# Tuning a nanobody against NrdH-redoxin

Target, bacterial NrdH-redoxin: MNDLVYPKILMYSRSFCSDCVRSKAFLDNNNIPYTEINILEDTKAQEKVISLNNGRATVPTIIINNSQKKIILSEPTDAELAKAISKLSLD

Starting nanobody (the binder): QVQLQESGGGLVQAGGSLRLSCVASGRGSSNDIMVWFRQAPGKERKFVAAIAGSGTKYAESVKGRFTISRDNAKNTVHLQMNSLKPEDTAVYYCHSIDIRTKAAYWGKGTQVTVSS

Predicted starting complex, target first:
């Protein structure tokens, strides 16, 4: 079992989404790995996002997960995103 | 609530053209993202094309043959489908996402059948 520096990060995004661009730039500029799924191209992913957001297709929706905890963020600021990643990186 | 109604489907020979329309009614945002999906028998819905105020996007399989456009005055989105192939046979669904409220809506679909 390997210790990871960063938790697993999954970003649900959309084309035509400025908040998605901002959160991706934050992760890219800090060399933090993540997986992206575009909800305009994946209806099952869109249904998942809607279920997580009380019926709204809110993006970005970012799932941050390690072996013990999961944090789900909807439209986070860079500071909120950084805080959640830091919290799960040392566990 | 927004209601979406597709029209313009039908039977056409391969190489022909059809123009689909989707009329949005009810209380909706002028900044909606409008999307066309299609679903062939026994398959999952697949993305075809999208339009927003900032641009368009197309599935690779339809680039150069299909054109999405929007008439905001009429709350209508069109899909011009040229050089149709039997592989384009599907139910075509209009879909919208309101950028401000994040609400998402689906139309009921219109059948397109392309005969060889």
């Amino acid at each position: 079992m390997n210790d990871l520096v960063y938790p697993k990060i999954l970003m649900y995004s959309r084309s035509f989404c400025s908040d998605c661009v901002r959160s991706k730039a934050f992760l890219d500029n800090n060399n933090i790995p993540y997986t992206e799924i575009n909800i305009l191209e994946d209806t099952k992913a869109q249904e998942k996002v809607i279920s997580l957001n009380n019926g709204r297709a809110t993006v970005p929706t970012i799932i941050i997960n390690n072996s013990q905890k999961k944090i789900i963020l909807s439209e986070p600021t860079d500071a909120e995103l950084a805080k959640a990643i830091s919290k799960l990186s040392l566990d | 609530q927004v209601q979406l109604q597709e029209s313009g489907g039908g039977l056409v020979q391969a190489g022909g053209s059809l123009r689909l329309s989707c009329v949005a009614s009810g209380r909706g945002s002028s900044n909606d993202i409008m999307v066309w999906f299609r679903q062939a028998p026994g398959k999952e819905r697949k993305f075809v094309a999208a339009i927003a105020g900032s641009g368009t996007k197309y599935a690779e399989s339809v680039k150069g043959r299909f054109t999405i456009s929007r008439d905001n005055a009429k709350n209508t989105v069109h899909l011009q489908m040229n050089s149709l192939k039997p592989e384009d046979t599907a139910v075509y669904y209009c879909h919208s996402i309101d950028i401000r409220t994040k609400a998402a809506y689906w139309g009921k679909g219109t059948q397109v059948t392309v005969s060889s």

The target's site comprises helix residues Thr43, Lys44, Gln46 and Ile50, strand residue Asn38, and loop segments Arg14–Phe16, Ile39–Asp42 and Gly55–Thr58. Initially, the binder's CDR1 and CDR2 lie over the Phe16 region, its CDR3 reaches Gln46 and Arg56–Thr58, and its framework meets Glu41, Thr43 and Lys44. Numbering is sequential along each chain, not by an antibody scheme.

All structures here are computed, so every effect on binding is a prediction rather than a measurement. Each variant is built on the running best and compared with it.

## 1. Ser54Trp + Gly55Val

Binder Ser54 and Gly55, in CDR2, only graze target Phe16. True or false: Ser54Trp + Gly55Val weakens predicted binding.

Result: True. The valine packs against target Phe16, but the tryptophan finds no steady partner. Exposed bulk or the loss of a flexible glycine could be responsible. The starting design remains the running best.

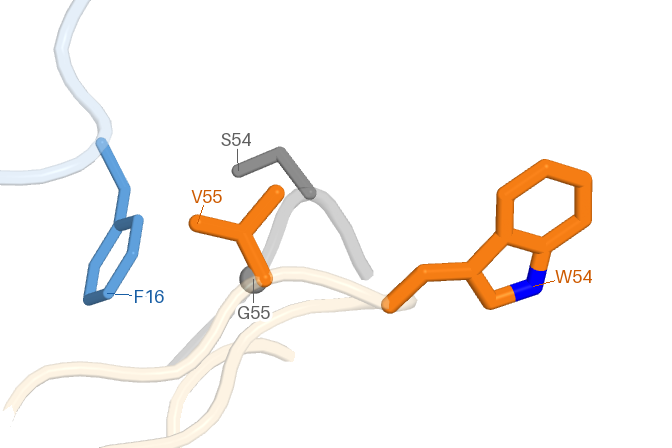
Ser54Trp + Gly55Val beside target Phe16, with old side chains gray, new ones orange and target residues blue. Each close-up shows one of several predicted models, with close polar atoms joined by dashes; the discussion ignores those that don't recur across predictions.

## 2. His95Asn

Binder His95, in CDR3, hydrogen-bonds to target Gln46 and packs against it. Does His95Asn help or harm predicted binding?

Result: It helps, and is carried forward. Asparagine keeps the hydrogen bond without the packing. Binder Ile97 now rests on target Ala57, while binder Lys102 leaves target Thr58. The smaller amide may let CDR3 settle more comfortably.

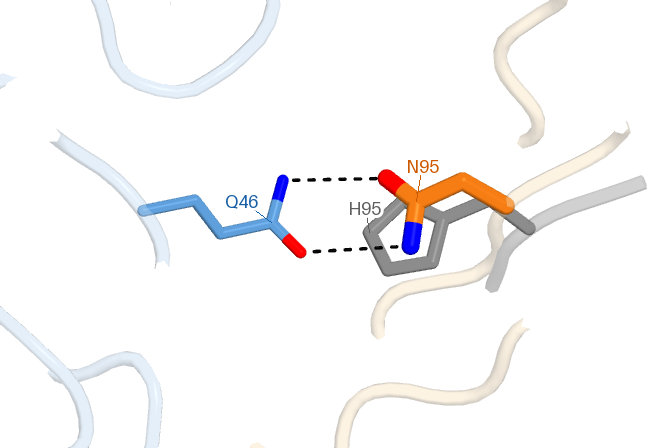
His95Asn with target Gln46.

## 3. Ala52Met + Thr101Glu

Binder Ala52, in CDR2, packs against target Phe16, and binder Thr101, in CDR3, brushes target Arg56. Is Ala52Met + Thr101Glu a predicted gain, loss or neutral change?

Result: Loss. Methionine still meets target Phe16, but the glutamate forms no salt bridge with target Arg56. Binder Lys102 regains target Thr58 while binder Ile97 loses target Ala57, a CDR3 shift that may be costly. Neither mutation is kept.

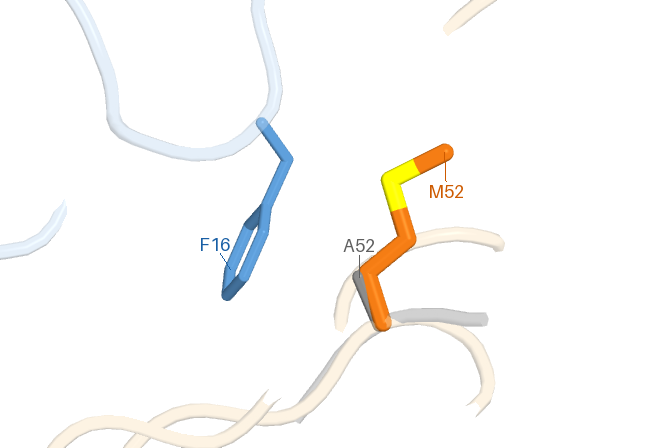
Ala52Met with target Phe16.

## 4. Ala52Gln + Asp98Ser

Binder Ala52 lies against target Phe16, while binder Asp98, in CDR3, has no steady target contact. True or false: Ala52Gln + Asp98Ser weakens predicted binding.

Result: False, it strengthens it, and both mutations join the running best. Glutamine packs on target Phe16, as binder Ala50 now does too, while the serine stays out of contact. Better coverage of the ring is one possible reason, but removing the aspartate's charge could also matter.

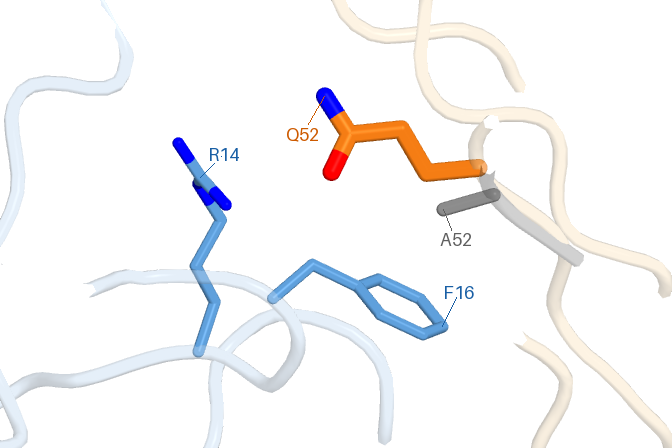
Ala52Gln with target Arg14 and Phe16.

## 5. Thr56Asn + Ile97Val

Binder Thr56, in CDR2, skims target Phe16, and binder Ile97, in CDR3, packs on target Ala57. Does Thr56Asn + Ile97Val help or harm the modeled binding?

Result: It harms it greatly, and is dropped. Asparagine remains peripheral, and valine only grazes target Leu40, Gln46 and Ala57. Binder Ala50 also slips off target Phe16. Looser hydrophobic packing may explain the loss, though the mutations' shares are unclear.

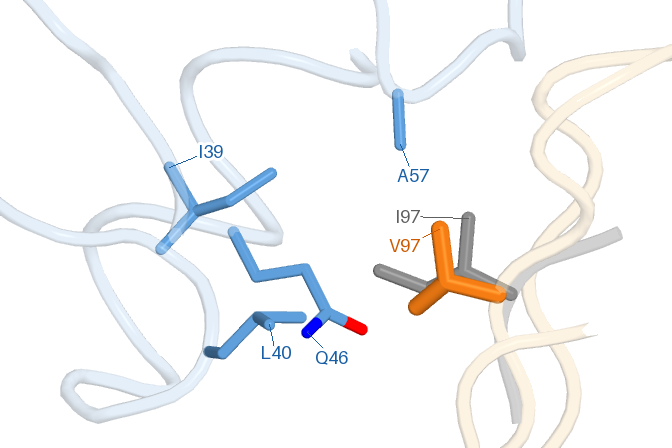
Ile97Val with target Ile39, Leu40, Gln46 and Ala57.

## 6. Thr101Lys

Binder Thr101 makes only glancing contact with target Arg56. Label Thr101Lys as gain, loss or neutral for predicted binding.

Result: A large loss, so threonine stays. Lysine is equally peripheral, yet binder Val35 loses its packing on target Leu40, and binder Ile97 on target Ala57. Charge repulsion alone is a doubtful explanation, since the variant with glutamate here also fell. Threonine may instead support the loop's shape.

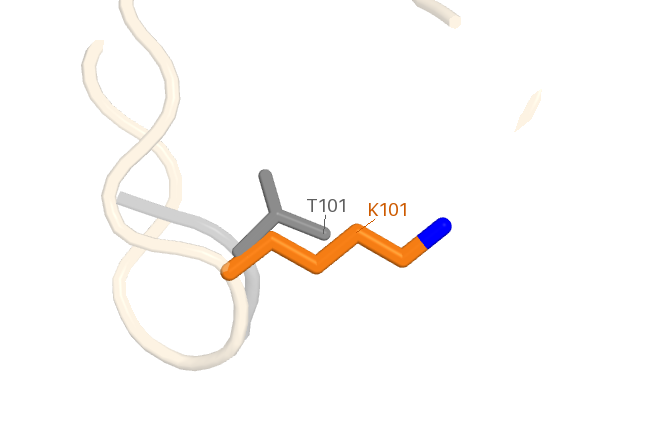
Thr101Lys, with no target residue near enough to be drawn.

## 7. Gln52Ile

Binder Gln52 rests against target Phe16. True or false: Gln52Ile is expected to weaken binding.

Result: True, and glutamine stays. Isoleucine packs on target Ser15, Phe16 and Leu40, and binder Lys57 and Ile97 gain packing on target Glu41 and Gln46, respectively. However, binder Ile33 and Ala50 both lose target Phe16. The branched side chain may crowd its neighbors off the ring.

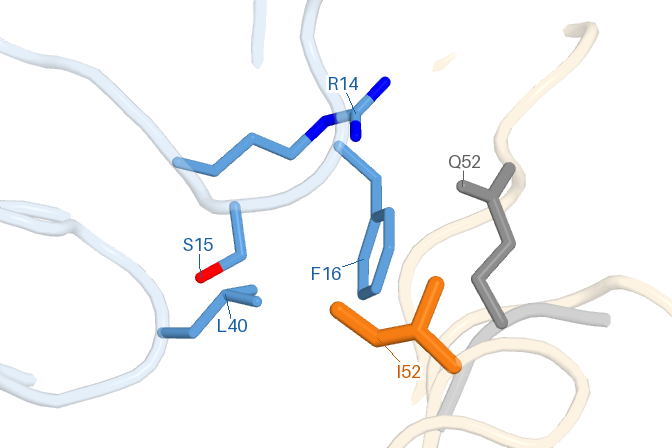
Gln52Ile with target Arg14, Ser15, Phe16 and Leu40.

## 8. Thr101Ser + Ala103Pro

In the binder's CDR3, Thr101 brushes target Arg56 and Ala103 brushes target Gly55. Does Thr101Ser + Ala103Pro help or harm predicted binding?

Result: It does great harm, and is discarded. Serine grazes target Gly55 and Arg56, and proline grazes target Ile50. Binder Ile97 gains packing on target Leu40 and Gln46, but binder Val35, Arg45 and Ala50 lose target Leu40, Thr43 and Phe16, respectively. Either mutation could reshape CDR3 and so disturb the wider fit.

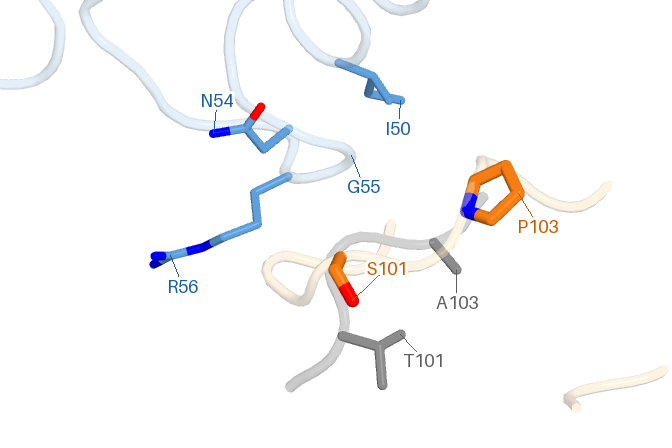
Thr101Ser + Ala103Pro with target Ile50, Asn54, Gly55 and Arg56, the old binder overlaid on the new pose.

## 9. Ile97Phe + Lys102Trp

Binder Ile97 sits on target Ala57. Binder Lys102, also in CDR3, packs on target Arg56, shares a backbone hydrogen bond with target Ala57 and forms a salt bridge with target Glu75. Is Ile97Phe + Lys102Trp a predicted gain, loss or neutral change?

Result: A large loss, and neither is kept. Phenylalanine spreads across target Leu40, Gln46 and Ala57, while binder Val35 loses target Leu40. Tryptophan retains only the backbone bond. Crowding by the phenylalanine and the loss of lysine's side-chain contacts may both contribute.

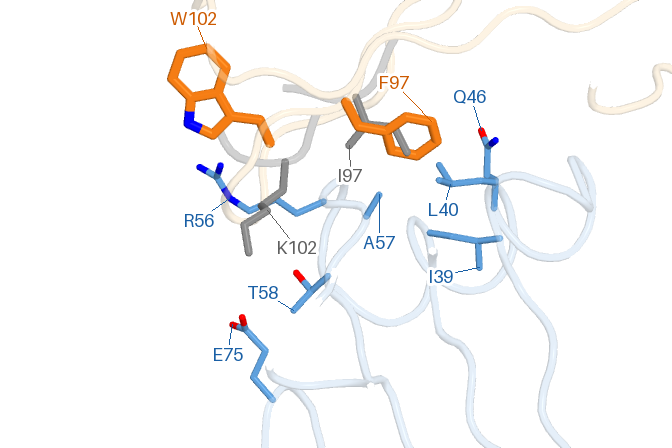
Ile97Phe + Lys102Trp with target Ile39, Leu40, Gln46, Arg56, Ala57, Thr58 and Glu75.

## 10. Gln52Met + Asn95His

Binder Gln52 packs on target Phe16, and binder Asn95 hydrogen-bonds to target Gln46. True or false: Gln52Met + Asn95His weakens computed binding.

Result: True, so the running best stands. Both contacts survive, and histidine adds packing on target Gln46. Yet binder Val35, Arg45 and Ile97 lose target Leu40, Thr43 and Ala57, respectively. This fits variant 2's preference for asparagine, although methionine may share the blame.

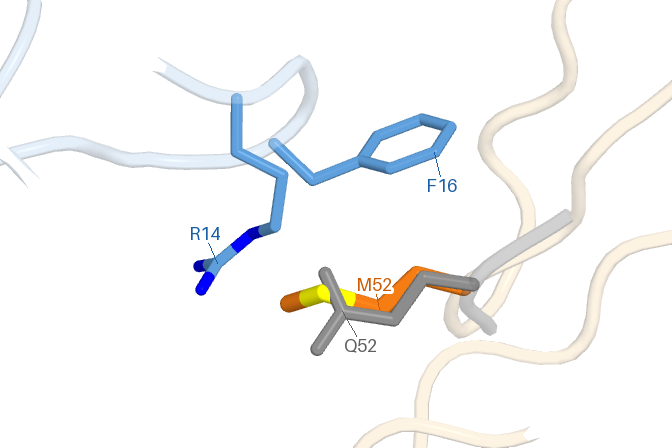
Gln52Met with target Arg14 and Phe16.

## 11. Ala50Phe + Lys102Tyr

Binder Ala50, in CDR2, touches target Phe16, while binder Lys102 engages target Arg56, Ala57 and Glu75. Does Ala50Phe + Lys102Tyr help or harm predicted binding?

Result: It harms it, and is set aside. Phenylalanine covers target Ser15, Phe16 and Leu40, but binder Ile33 loses target Phe16 and binder Val35 loses target Leu40. Tyrosine packs along target Arg56–Thr58 and keeps the backbone bond, with a hydrogen bond to target Glu75 replacing the salt bridge. Displaced neighbors or the missing charge may outweigh the added packing.

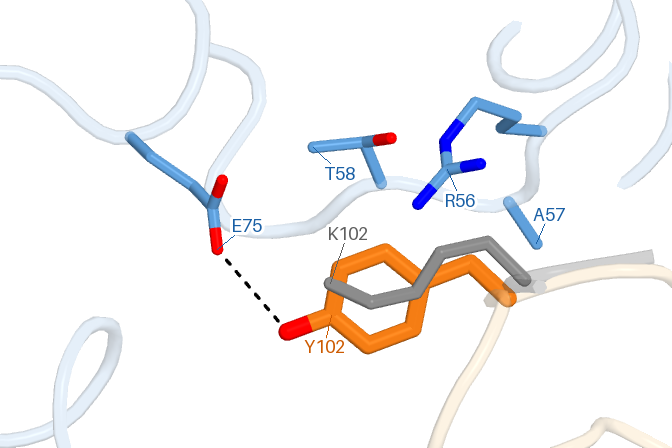
Lys102Tyr with target Arg56, Ala57, Thr58 and Glu75.

## 12. Asn95Arg

Binder Asn95 makes a hydrogen bond to target Gln46. Label Asn95Arg as gain, loss or neutral for predicted binding.

Result: A large loss, so asparagine stays. Arginine keeps the bond, packs on target Gln46 and adds a salt bridge to target Glu47. But binder Val35, Arg45 and Ile97 lose the same packing as in variant 10. Like histidine, arginine appears too bulky here and may prop the surfaces apart.

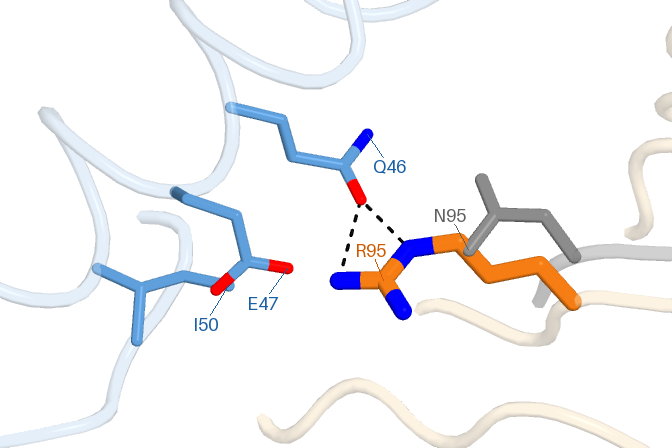
Asn95Arg with target Gln46, Glu47 and Ile50.

## 13. Ile97Val

Binder Ile97 packs against target Ala57. True or false: Ile97Val on its own weakens predicted binding.

Result: True, and isoleucine is retained. Valine packs on target Leu40 instead, and binder Ala50 loses target Phe16. Isoleucine's extra carbon probably provides the reach to target Ala57. The loss is smaller than in variant 5, suggesting that Thr56Asn added to that one.

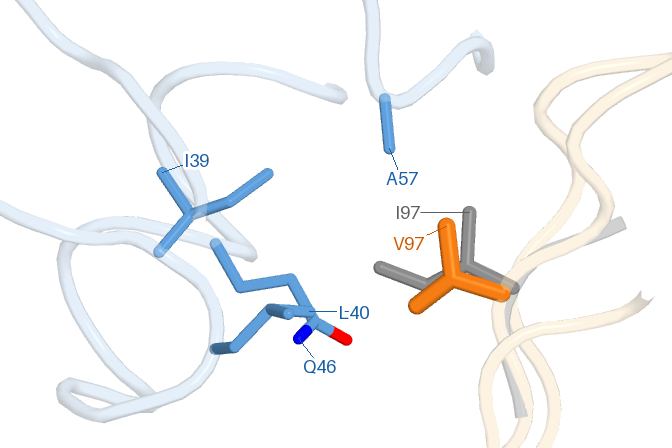
Ile97Val with target Ile39, Leu40, Gln46 and Ala57.

## 14. Val35Arg

Binder Val35, assigned to CDR1, lies against target Leu40. Does Val35Arg help or harm predicted binding?

Result: It harms it severely, and is rejected. The modeled complex is too uncertain for its contacts to be read. A long, charged side chain is probably a poor match for this hydrophobic spot.

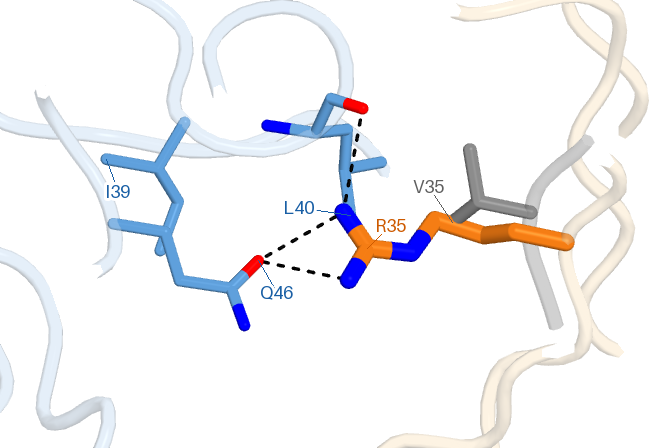
Val35Arg with target Ile39, Leu40 and Gln46.

## 15. Thr56Ile

Binder Thr56 sits at the fringe of target Phe16. Is Thr56Ile a predicted gain, loss or neutral change?

Result: Neutral, and the running best is unchanged. Isoleucine also just grazes the ring, so its added hydrophobic surface apparently finds little to cover.

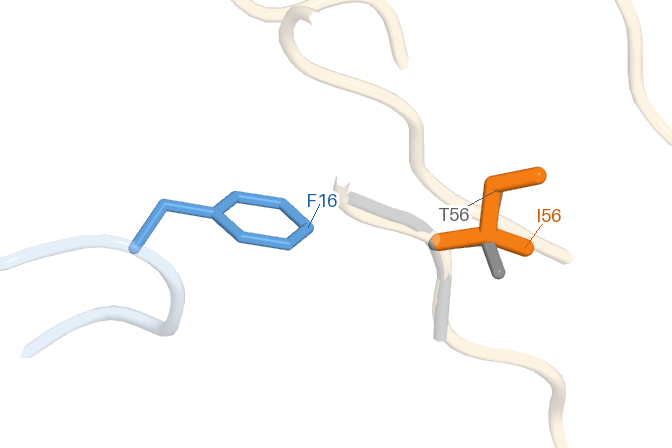
Thr56Ile with target Phe16.

## 16. Ala50Thr + Ile51Leu

In the binder's CDR2, Ala50 packs on target Phe16 and Ile51 just brushes it. True or false: Ala50Thr + Ile51Leu weakens predicted binding.

Result: False, it strengthens it, and both are kept. Threonine packs on target Phe16, leucine stays peripheral, and binder Ile33 loses its contact with the ring. Threonine's modest extra size may fit well, but the contacts do not clearly explain the gain or credit either mutation.

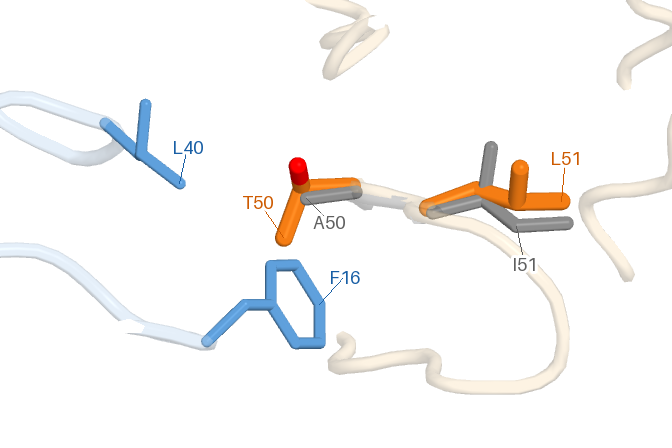
Ala50Thr + Ile51Leu with target Phe16 and Leu40.

## The final design

The best design overall is variant 16: QVQLQESGGGLVQAGGSLRLSCVASGRGSSNDIMVWFRQAPGKERKFVATLQGSGTKYAESVKGRFTISRDNAKNTVHLQMNSLKPEDTAVYYCNSISIRTKAAYWGKGTQVTVSS

It carries Ala50Thr + Ile51Leu + Ala52Gln + His95Asn + Asp98Ser. Its interface is modeled confidently, and it is predicted to bind far better than the starting nanobody.

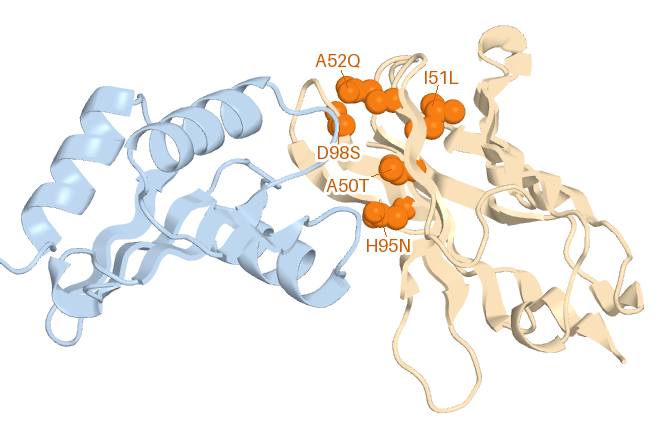
The final complex, with the target pale blue, the binder pale orange and side chains that differ from the start as orange spheres.

## What this target wants from a binder

The predictions favor modestly sized side chains that leave their neighbors in contact. Target Phe16 is covered by binder Thr50 and Gln52, and target Leu40 by hydrophobic binder Ile33 and Val35. In the binder's CDR3, the preference is for a compact amide at 95 to hydrogen-bond with target Gln46, isoleucine at 97 to reach target Ala57, and threonine at 101. Binder Lys102 lies along target Arg56 and bonds to the backbone of target Ala57. Both variants with an aromatic there fare worse, though each carries another mutation.

The remaining support is never mutated, so its preferences are untested. Binder Phe37, Arg45 and Trp106 pack on target Thr43, and binder Phe37 and Phe47 on target Glu41. Binder Glu44 and Lys57 form salt bridges with target Lys44 and Glu41, respectively.

On the binder, the predictions argue against arginine at 35, bulk at 95, isoleucine at 52, valine at 97 and lysine at 101. More tentatively, they discourage large aromatics at 50, 54 and 97, and proline at 103. Extra contacts, even a salt bridge, tend not to improve predicted binding when they cost packing on target Phe16, Leu40 or Ala57.